# A nanobody on an HD domain surface, step by step

The target is an HD domain-containing protein from the bacterium *Dysgonomonas*, and the sequence used may be only one domain of it. HD domains are a widespread family of helical proteins, many of them metal-dependent phosphohydrolases.

Target sequence: MIWQLTKDKSWASIERQFSWVAEMKYVEQHKIHHAEGNVAIHTQMVLEEILKLSSFQNLDEQDKEILWAAALMHDIEKRSSSVI

The binder is a nanobody, a single antibody domain that usually meets its target through three loops, CDR1, CDR2 and CDR3.

Starting nanobody: QVQLVESGGGLVQAGGSLRLSCAASGSIFYILITGWYRQAPGKERELVAAIFSRGTTLYADSVKGRFTISRDNAKNTVYLQMNSLKPEDTAVYYCNFVDRYSSGGLLLVGVYWGKGTPVTVSS

Computed backbone of the complex, before any changes:
Amino acid sequence: MIWQLTKDKSWASIERQFSWVAEMKYVEQHKIHHAEGNVAIHTQMVLEEILKLSSFQNLDEQDKEILWAAALMHDIEKRSSSVI
Amino acid sequence: QVQLVESGGGLVQAGGSLRLSCAASGSIFYILITGWYRQAPGKERELVAAIFSRGTTLYADSVKGRFTISRDNAKNTVYLQMNSLKPEDTAVYYCNFVDRYSSGGLLLVGVYWGKGTPVTVSS
Repeated sequence: MIWQLTKDKSWASIERQFSWVAEMKYVEQHKIHHAEGNVAIHTQMVLEEILKLSSFQNLDEQDKEILWAAALMHDIEKRSSSVI
Repeated sequence: QVQLVESGGGLVQAGGSLRLSCAASGSIFYILITGWYRQAPGKERELVAAIFSRGTTLYADSVKGRFTISRDNAKNTVYLQMNSLKPEDTAVYYCNFVDRYSSGGLLLVGVYWGKGTPVTVSS
């Protein structure tokens, strides 16, 4: 019925499911803008904060799945104009 | 394969309006979410507005009531109407498309970014 990127959204699971998630820990985050040292840590913090927002909680189930997926992929794909 | 072409940026005085457009060329199958981000010098890129596949819109608090996102699905184009512009709206504006498609029996996601269109709001 609804689209979802994946059912099991635990970090350990998505690292196993997607190599590009597993690779995030090897990507240095720019320290001037963040205290965290790599993209994996930054992405997990963003996802946790999104899930707590009332605006997220008020989305229907399809839009929740879409926003979660978009946030997960924000730093990996924003520099590319090509297909995954 | 997919290229995003942004237009409509420029220099405008405070209180003025601009309309940004972003058209996707190439194979777009099902847009999950599309929208606009902006990045001012020395700041992180931030979400400005988004429109979801089913029509729900989301706006940054700083632009609610002043900006309106819309789309034309037949043209794979997203628009941002920016009214009552303020100097703090000065930034490079980037469009973003997240597309769902099938390839080789897999359901995949394509994420595309425009090159950015600068907007300067003078006081």

Both chains are numbered sequentially as shown. Every structure and every outcome here is computed; nothing was measured, so read any statement about binding as a model's prediction.

The site is mostly helical. Target residues I50, I66, L67, A69, A70 and M73 give it a greasy surface, D60, Q62, D63 and H74 add polar and charged groups, and W3 and I84 contribute from loops. In the starting model, CDR1 and CDR2 sit over I66, L67 and D63, while CDR3 reaches W3 and M73. Each step below changes the template, meaning the best design so far.

## 1. T56N/V111A

In CDR2, T56 hydrogen-bonds to target D63; in CDR3, V111 rests against target M73. The swaps put asparagine at 56 and alanine at 111.

The modelled interface neither improves nor deteriorates appreciably, and the template stays. N56 keeps the hydrogen bond to D63, as a small polar side chain can. A111 has only slight contact with M73 and E77, while the unchanged V98 now meets A70, which may offset the loss.

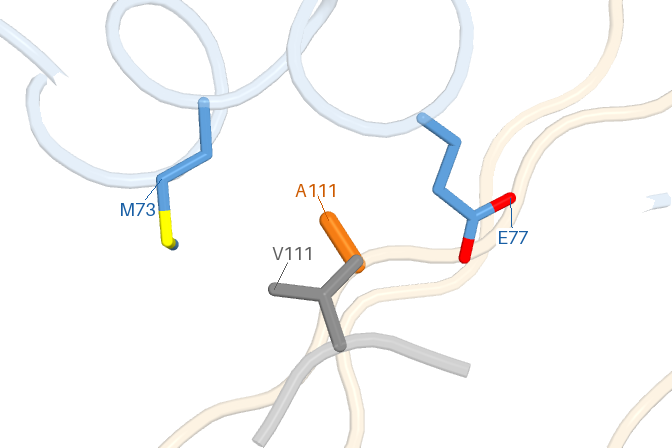
Close-up of V111A, with the old side chain in gray, the new one in orange and target residues M73 and E77 in blue. These views use one predicted model apiece and draw its polar contacts as dashes; the text follows the consensus of the predictions, so the two can differ.

## 2. F52V/S53V/L107W/V109W

F52, in CDR2, covers target L59, D63, I66 and L67, and its neighbor S53 only grazes I66. In CDR3, L107 touches W3, and V109 touches W3, M73 and I84. Valine replaces both CDR2 residues, and tryptophan replaces both CDR3 residues.

The modelled interface deteriorates, and the template stays. The model no longer places the binder with confidence, so there are no new contacts to interpret. One plausible factor is that valine is too small to cover what the phenylalanine ring covered, but four swaps came together and none can be singled out.

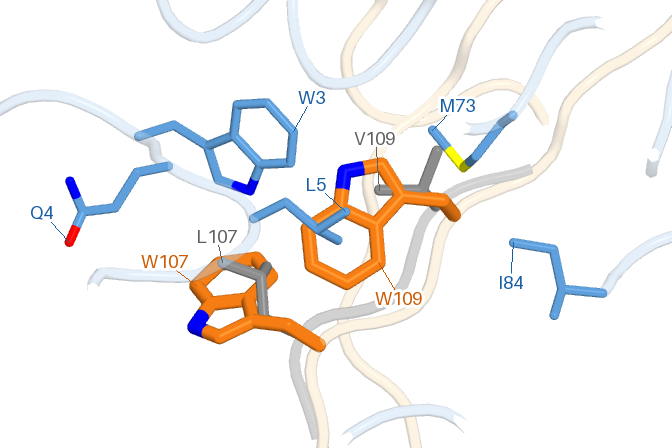
Close-up of V109W and L107W, laid onto the template's pose, near target residues W3, Q4, L5, M73 and I84.

## 3. F52W/V109L/V111L

The same F52 becomes tryptophan, a larger aromatic. V109, against W3, M73 and I84, and V111, against M73, both become leucine.

Again the modelled interface deteriorates and confidence in the pose is lost, so the template is unchanged. All three replacements are hydrophobic, like the residues they replace, and the contacts do not explain the result.

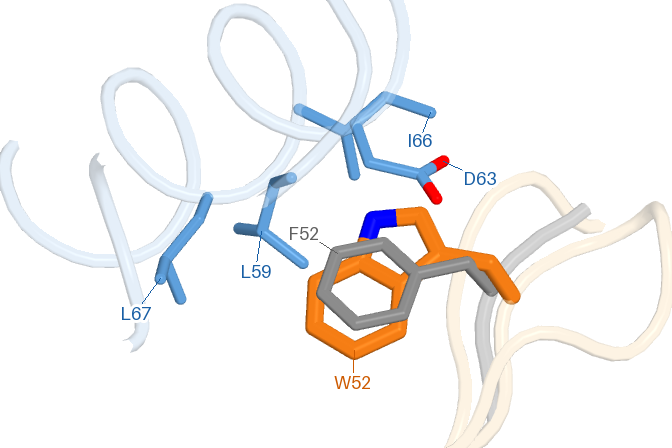
Close-up of F52W, laid onto the template's pose, near target residues L59, D63, I66 and L67.

## 4. L32G/I33L/T56S/Y112P

Two swaps fall in CDR1, where L32 lies against target W3 and I66, and I33 against I66. T56 holds its hydrogen bond to D63, and Y112, late in CDR3, contacts S81. They become glycine, leucine, serine and proline.

The prediction is worse, with no reliable placement, and the template carries on. Glycine has no side chain with which to replace leucine's hydrophobic contacts, which probably contributes, though the other three swaps may share the blame.

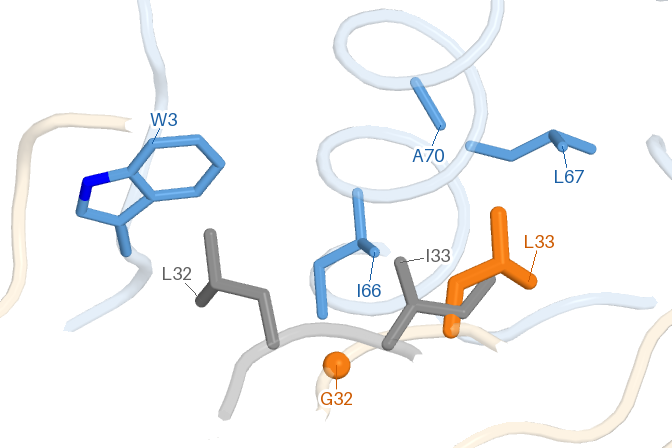
Close-up of I33L and L32G near target residues W3, I66, L67 and A70.

## 5. T56S/V109Y

T56 again gives up its place opposite D63, this time to serine alone among the CDR2 positions, while V109, against W3, M73 and I84, becomes tyrosine.

The modelled interface comes out about level, and the template stays. S56 retains the hydrogen bond to D63. Y109 keeps all of valine's contacts and adds a hydrogen bond to W3, and V98 reaches A70. Against that, L32 loses I66, and binder E44 comes close to target E36, a pairing of like charges. These gains and losses may roughly cancel.

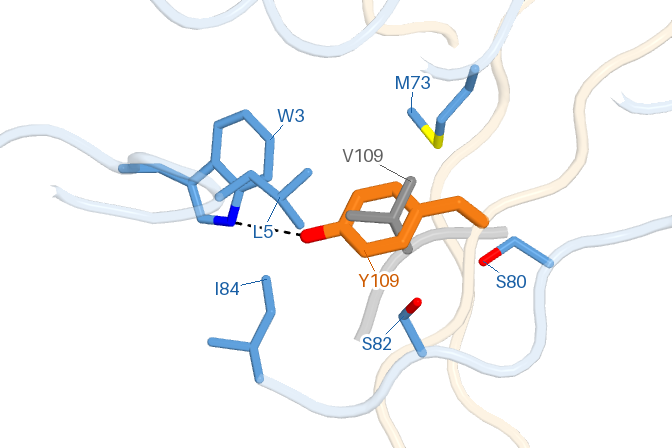
Close-up of V109Y near target residues W3, L5, M73, S80, S82 and I84.

## 6. L32F/R54P/G110L

L32 touches W3 and I66, R54 in CDR2 lies along target Q62, and G110 in CDR3 has no steady contact. The replacements are phenylalanine, proline and leucine.

The modelled interface deteriorates, its pose uncertain, and the template is kept. Proline lacks arginine's long, charged side chain, so the contact with Q62 would be hard to preserve; whether that matters more than the added bulk at 32 and 110 cannot be told.

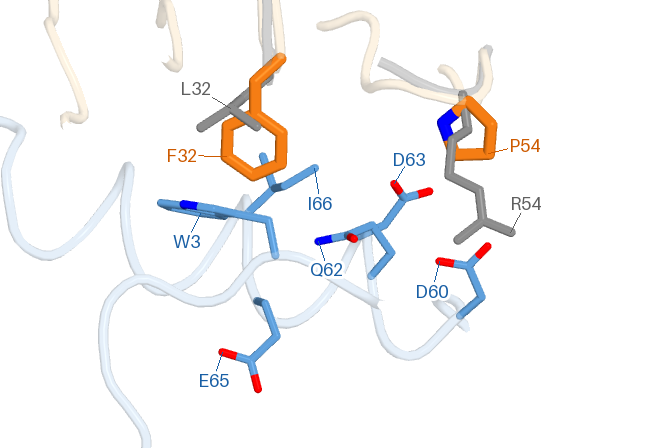
Close-up of L32F and R54P, laid onto the template's pose, near target residues W3, D60, Q62, D63, E65 and I66.

## 7. F52D/S53N/Y101H

Here F52, over L59, D63, I66 and L67, becomes aspartate. Its neighbor S53, with its faint touch on I66, becomes asparagine, and Y101 in CDR3, which just reaches V83, becomes histidine.

The prediction worsens, no dependable pose emerges, and the template holds. An aspartate at 52 would place a negative charge among hydrophobic residues and near the target's own D63, a likely handicap, although the three swaps were not separated.

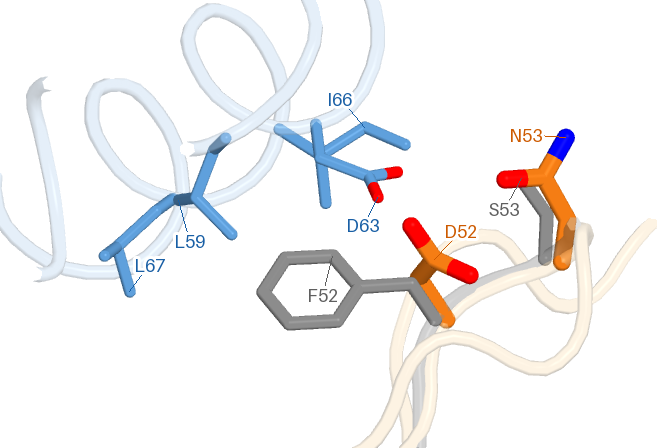
Close-up of F52D and S53N, laid onto the template's pose, near target residues L59, D63, I66 and L67.

## 8. F52N/T56L

Both swaps are in CDR2. F52 loses its ring to asparagine, and T56, the hydrogen-bonding partner of D63, becomes leucine.

The modelled interface deteriorates without a trustworthy pose, and the template remains. The likely reason is a mismatch of polarity: asparagine is polar where the target is largely greasy, and leucine cannot hydrogen-bond to D63 through its side chain.

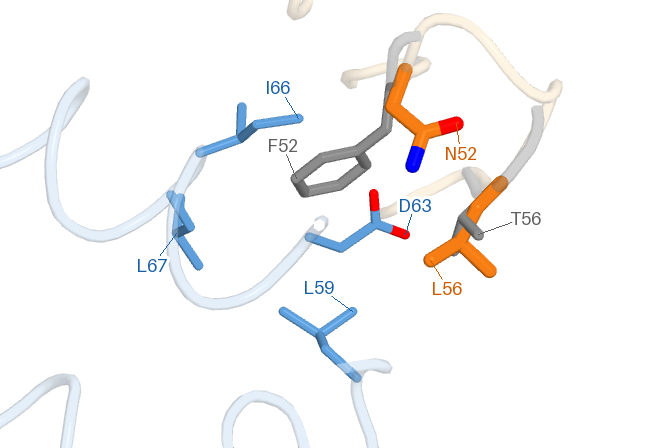
Close-up of F52N and T56L, laid onto the template's pose, near target residues L59, D63, I66 and L67.

## 9. F52W/Y59H/V109L/G110A

F52 becomes tryptophan and V109 becomes leucine, as in step 3, but with different company: Y59 in CDR2 becomes histidine and G110 becomes alanine. Neither Y59 nor G110 has a steady target contact beforehand.

The modelled interface improves greatly, and this design becomes the template. W52 keeps all four of phenylalanine's contacts and hydrogen-bonds to the backbone of D63. L109 holds W3 and M73 but not I84, and the backbone of H59 hydrogen-bonds to S55. The pose also shifts, bringing E44 against H34, V98 against A70, and D61 into a hydrogen bond with the backbone of S54. Tryptophan's larger aromatic surface, with a polar N–H, probably suits this spot, but the gain belongs to the combination.

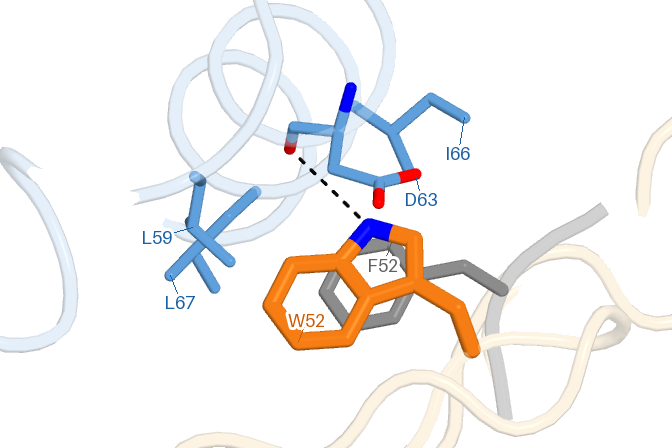
Close-up of F52W near target residues L59, D63, I66 and L67.

## 10. I33L/L107W

I33 now rests on both I66 and L67, and L107 on W3. They become leucine and tryptophan.

The modelled interface improves again, and the new design is carried forward. L33 keeps the same two contacts, while W107 holds W3 and adds Q62. W113 gains a hydrogen bond to the backbone of M73, though the contacts of E44 with H34 and D61 with S54 disappear. The broader aromatic at 107 may help against W3, but the swaps were not tested apart.

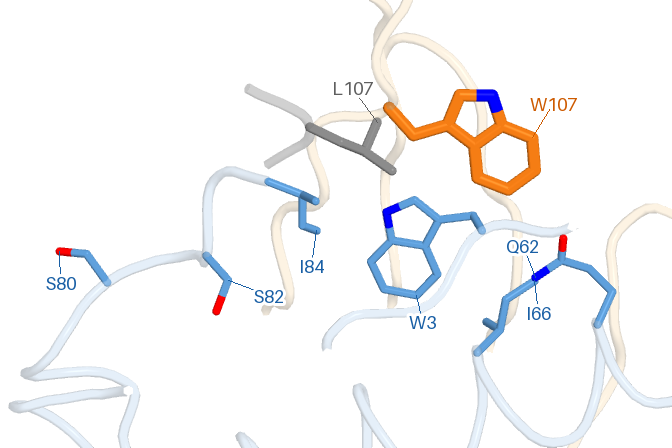
Close-up of L107W near target residues W3, Q62, I66, S80, S82 and I84.

## 11. W52I/W107Y

Both of the template's newer tryptophans change. W52, over L59, D63, I66 and L67, becomes isoleucine, and W107, against W3 and Q62, becomes tyrosine.

The modelled interface deteriorates severely, with no clear pose, and the template stays. Both replacements are smaller than tryptophan, and isoleucine is not aromatic, so lost contact area is a reasonable inference.

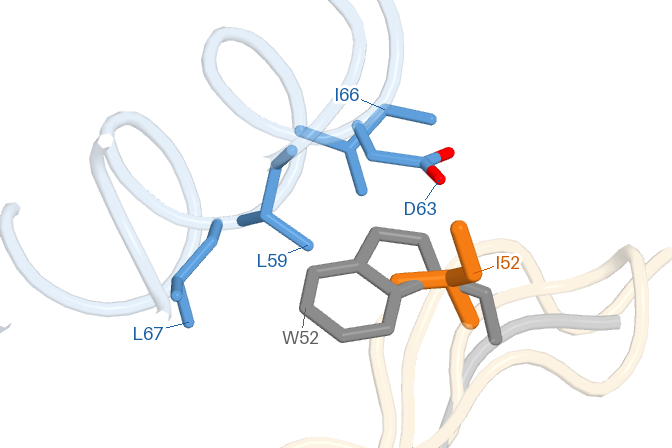
Close-up of W52I, laid onto the template's pose, near target residues L59, D63, I66 and L67.

## 12. L33M/L106Q/A110L/V111W

L33 lies on I66 and L67, and V111 on M73; L106 and A110 have only passing contact with I84 and S81. They become methionine, glutamine, leucine and tryptophan, in the order 33, 111, 106, 110 reading M, W, Q, L.

The prediction deteriorates, and the template stays. Yet contacts are plentiful: M33 keeps both of its partners, L110 meets S82, and W111 spreads over W3, A69, A70, M73 and V83. Q106 loses its faint touch, and W113 loses its hydrogen bond to M73. The contacts do not clearly explain the decline; more contacts need not mean a better prediction.

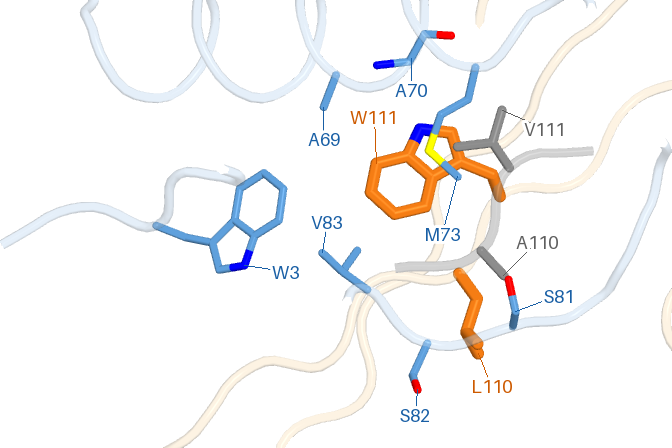
Close-up of V111W and A110L near target residues W3, A69, A70, M73, S81, S82 and V83.

## 13. W52F/T56S/W107L/A110G

Three of these swaps, at 52, 107 and 110, restore the starting residues: phenylalanine, leucine and glycine. The fourth makes T56, now only lightly touching L59 and D63, a serine. W52 and W107 have the contacts described in step 11, and A110 grazes S81.

The modelled interface deteriorates, and the template stays. F52 loses I66, L107 loses Q62, and W113 loses its bond to M73, while R45 comes near K78, another like-charge pair. S56 does gain a hydrogen bond to D63. The smaller side chains at 52 and 107 probably cost more contact than that bond returns.

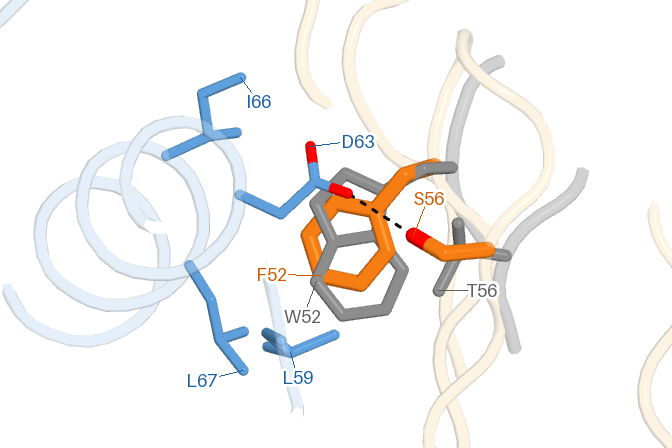
Close-up of W52F and T56S near target residues L59, D63, I66 and L67.

## 14. L32R/W52L

L32, which now rests on I66, becomes arginine, and W52 becomes leucine.

The modelled interface deteriorates severely, so the template is unchanged. R32 forms a salt bridge with D63 and still touches I66, but L52 retains only D63 of tryptophan's four partners. K64 gains a hydrogen bond to S54 and L109 meets M73, while W113 loses its bond to M73. The new charge pairing apparently does not make up for the lost hydrophobic cover.

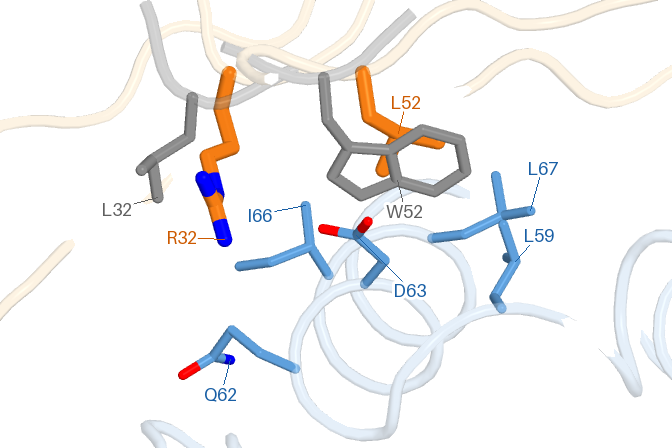
Close-up of W52L and L32R near target residues L59, Q62, D63, I66 and L67.

## 15. I28L/V98L/V111L

I28 in CDR1 has no steady target contact. In CDR3, V98 rests on A70 and V111 on M73. All three become leucine.

The modelled interface improves, and this design becomes the template. L98 moves its contact from A70 to M73, and L111 keeps M73 and adds H74. L109 also meets M73, and D61 regains its hydrogen bond to the backbone of S54, though W113 loses its bond to M73. Leucine's slightly longer side chain may fit better around M73, but the three swaps share the credit.

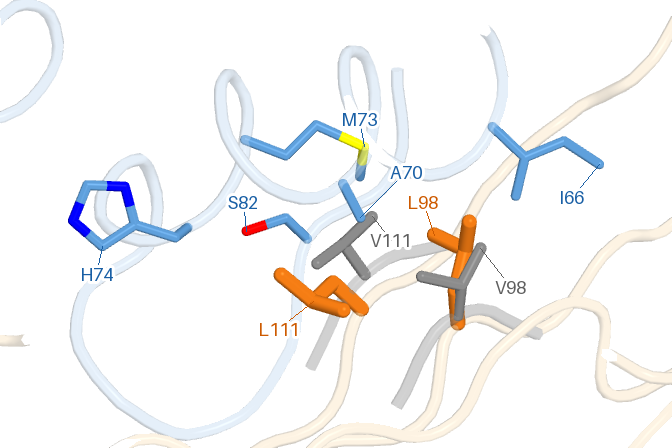
Close-up of V111L and V98L near target residues I66, A70, M73, H74 and S82.

## 16. L98Y/L109Y

L98 sits on M73. L109 lies against W3 and M73, and its backbone hydrogen-bonds with the backbone of I84. Both become tyrosine.

The modelled interface deteriorates severely, and the template stays. Y98 touches I66, A70 and M73, and Y109 hydrogen-bonds to W3 while resting on it, but Y109 loses M73 and the I84 pairing. Nearby, L32 loses I66 and W107 loses W3. The bulkier, more polar tyrosines may disturb their neighbors.

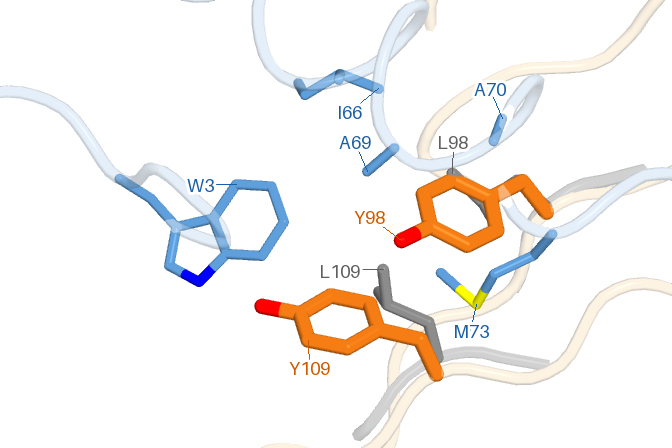
Close-up of L109Y and L98Y near target residues W3, I66, A69, A70 and M73.

## 17. L58V/Y112S

L58, in CDR2, nestles against S55, F56 and L59, whereas Y112 has no steady target contact in this template. They become valine and serine.

The prediction is far worse, no firm pose survives, and the template stays. Valine is shorter than leucine and may not reach all three partners, though Y112S could also contribute.

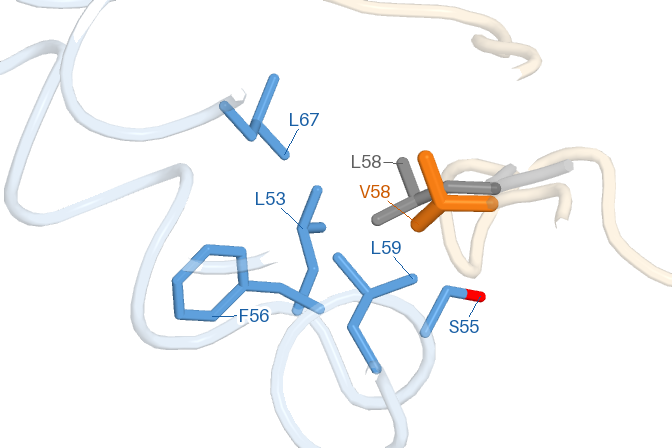
Close-up of L58V near target residues L53, S55, F56, L59 and L67.

## 18. W52R/R54Q/L111Y

W52 covers L59, D63, I66 and L67 and hydrogen-bonds to the backbone of D63. R54 forms salt bridges with D60 and D63, and L111 rests on M73 and H74. They become arginine, glutamine and tyrosine.

The modelled interface deteriorates severely, its placement uncertain, and the template stands. Glutamine is uncharged and cannot form R54's salt bridges, a likely cost, but the three effects cannot be separated.

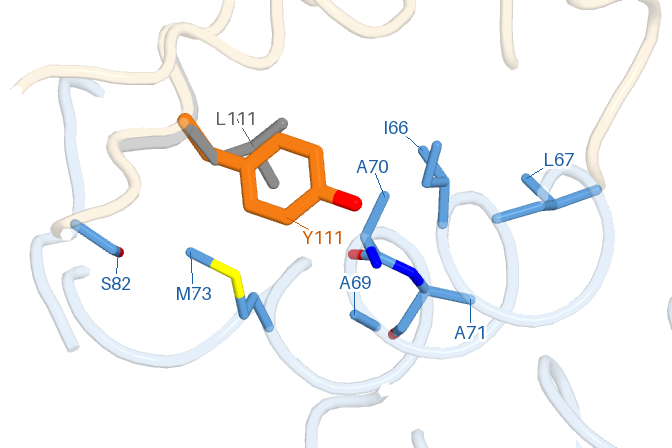
Close-up of L111Y, laid onto the template's pose, near target residues I66, L67, A69, A70, A71, M73 and S82.

## The final design

The overall best is the design from step 15, predicted to be far better than the start, with moderate confidence in its interface.

Final nanobody: QVQLVESGGGLVQAGGSLRLSCAASGSLFYILLTGWYRQAPGKERELVAAIWSRGTTLHADSVKGRFTISRDNAKNTVYLQMNSLKPEDTAVYYCNFLDRYSSGGLWLLALYWGKGTPVTVSS

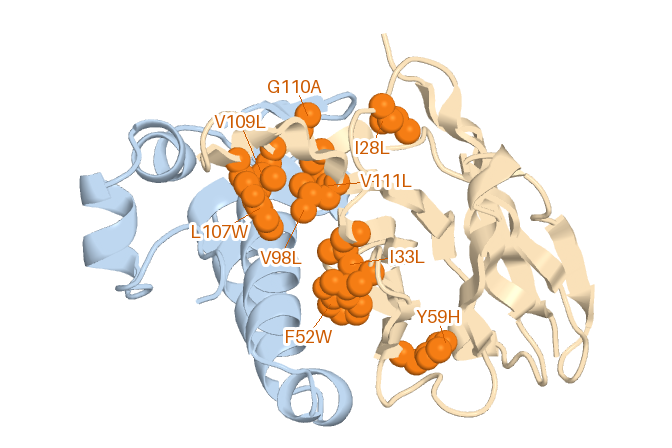
The whole final complex, with the target in pale blue, the binder in pale orange, and the side chains that differ from the start as orange spheres.

## What this target wants from a binder

Every step combined swaps, so these lessons are what the predictions favor, not isolated effects.

The center of the interface is binder position 52, over target L59, D63, I66 and L67. It favors a large aromatic, tryptophan above all. Every variant with a smaller aliphatic, polar or charged residue there does worse, although tryptophan itself fails in one combination. Around it, leucines at 32, 33 and 58 supply hydrophobic contact with I66, L67 and the S55–L59 stretch.

The target's acidic residues call for complementary partners. R54 suits D60 and D63, and both variants that replace it do worse. Position 56 favors a small side chain that can hydrogen-bond to D63: threonine, serine and asparagine all can, whereas the leucine variant does worse.

In CDR3, tryptophan at 107 suits W3, and leucines at 98, 109 and 111 suit the surface around M73. Tyrosine at 109 is tolerated in the starting design but appears in a much worse variant later, so context matters. Position 110 seems to favor something small, since both leucine variants there do worse.

What to avoid, then, is shrinking or charging position 52, neutralizing R54, and crowding CDR3 with bulky aromatics beyond 107. Nor should contacts simply be counted: a new salt bridge at 32 and a wide-reaching tryptophan at 111 both appear in designs predicted to be worse.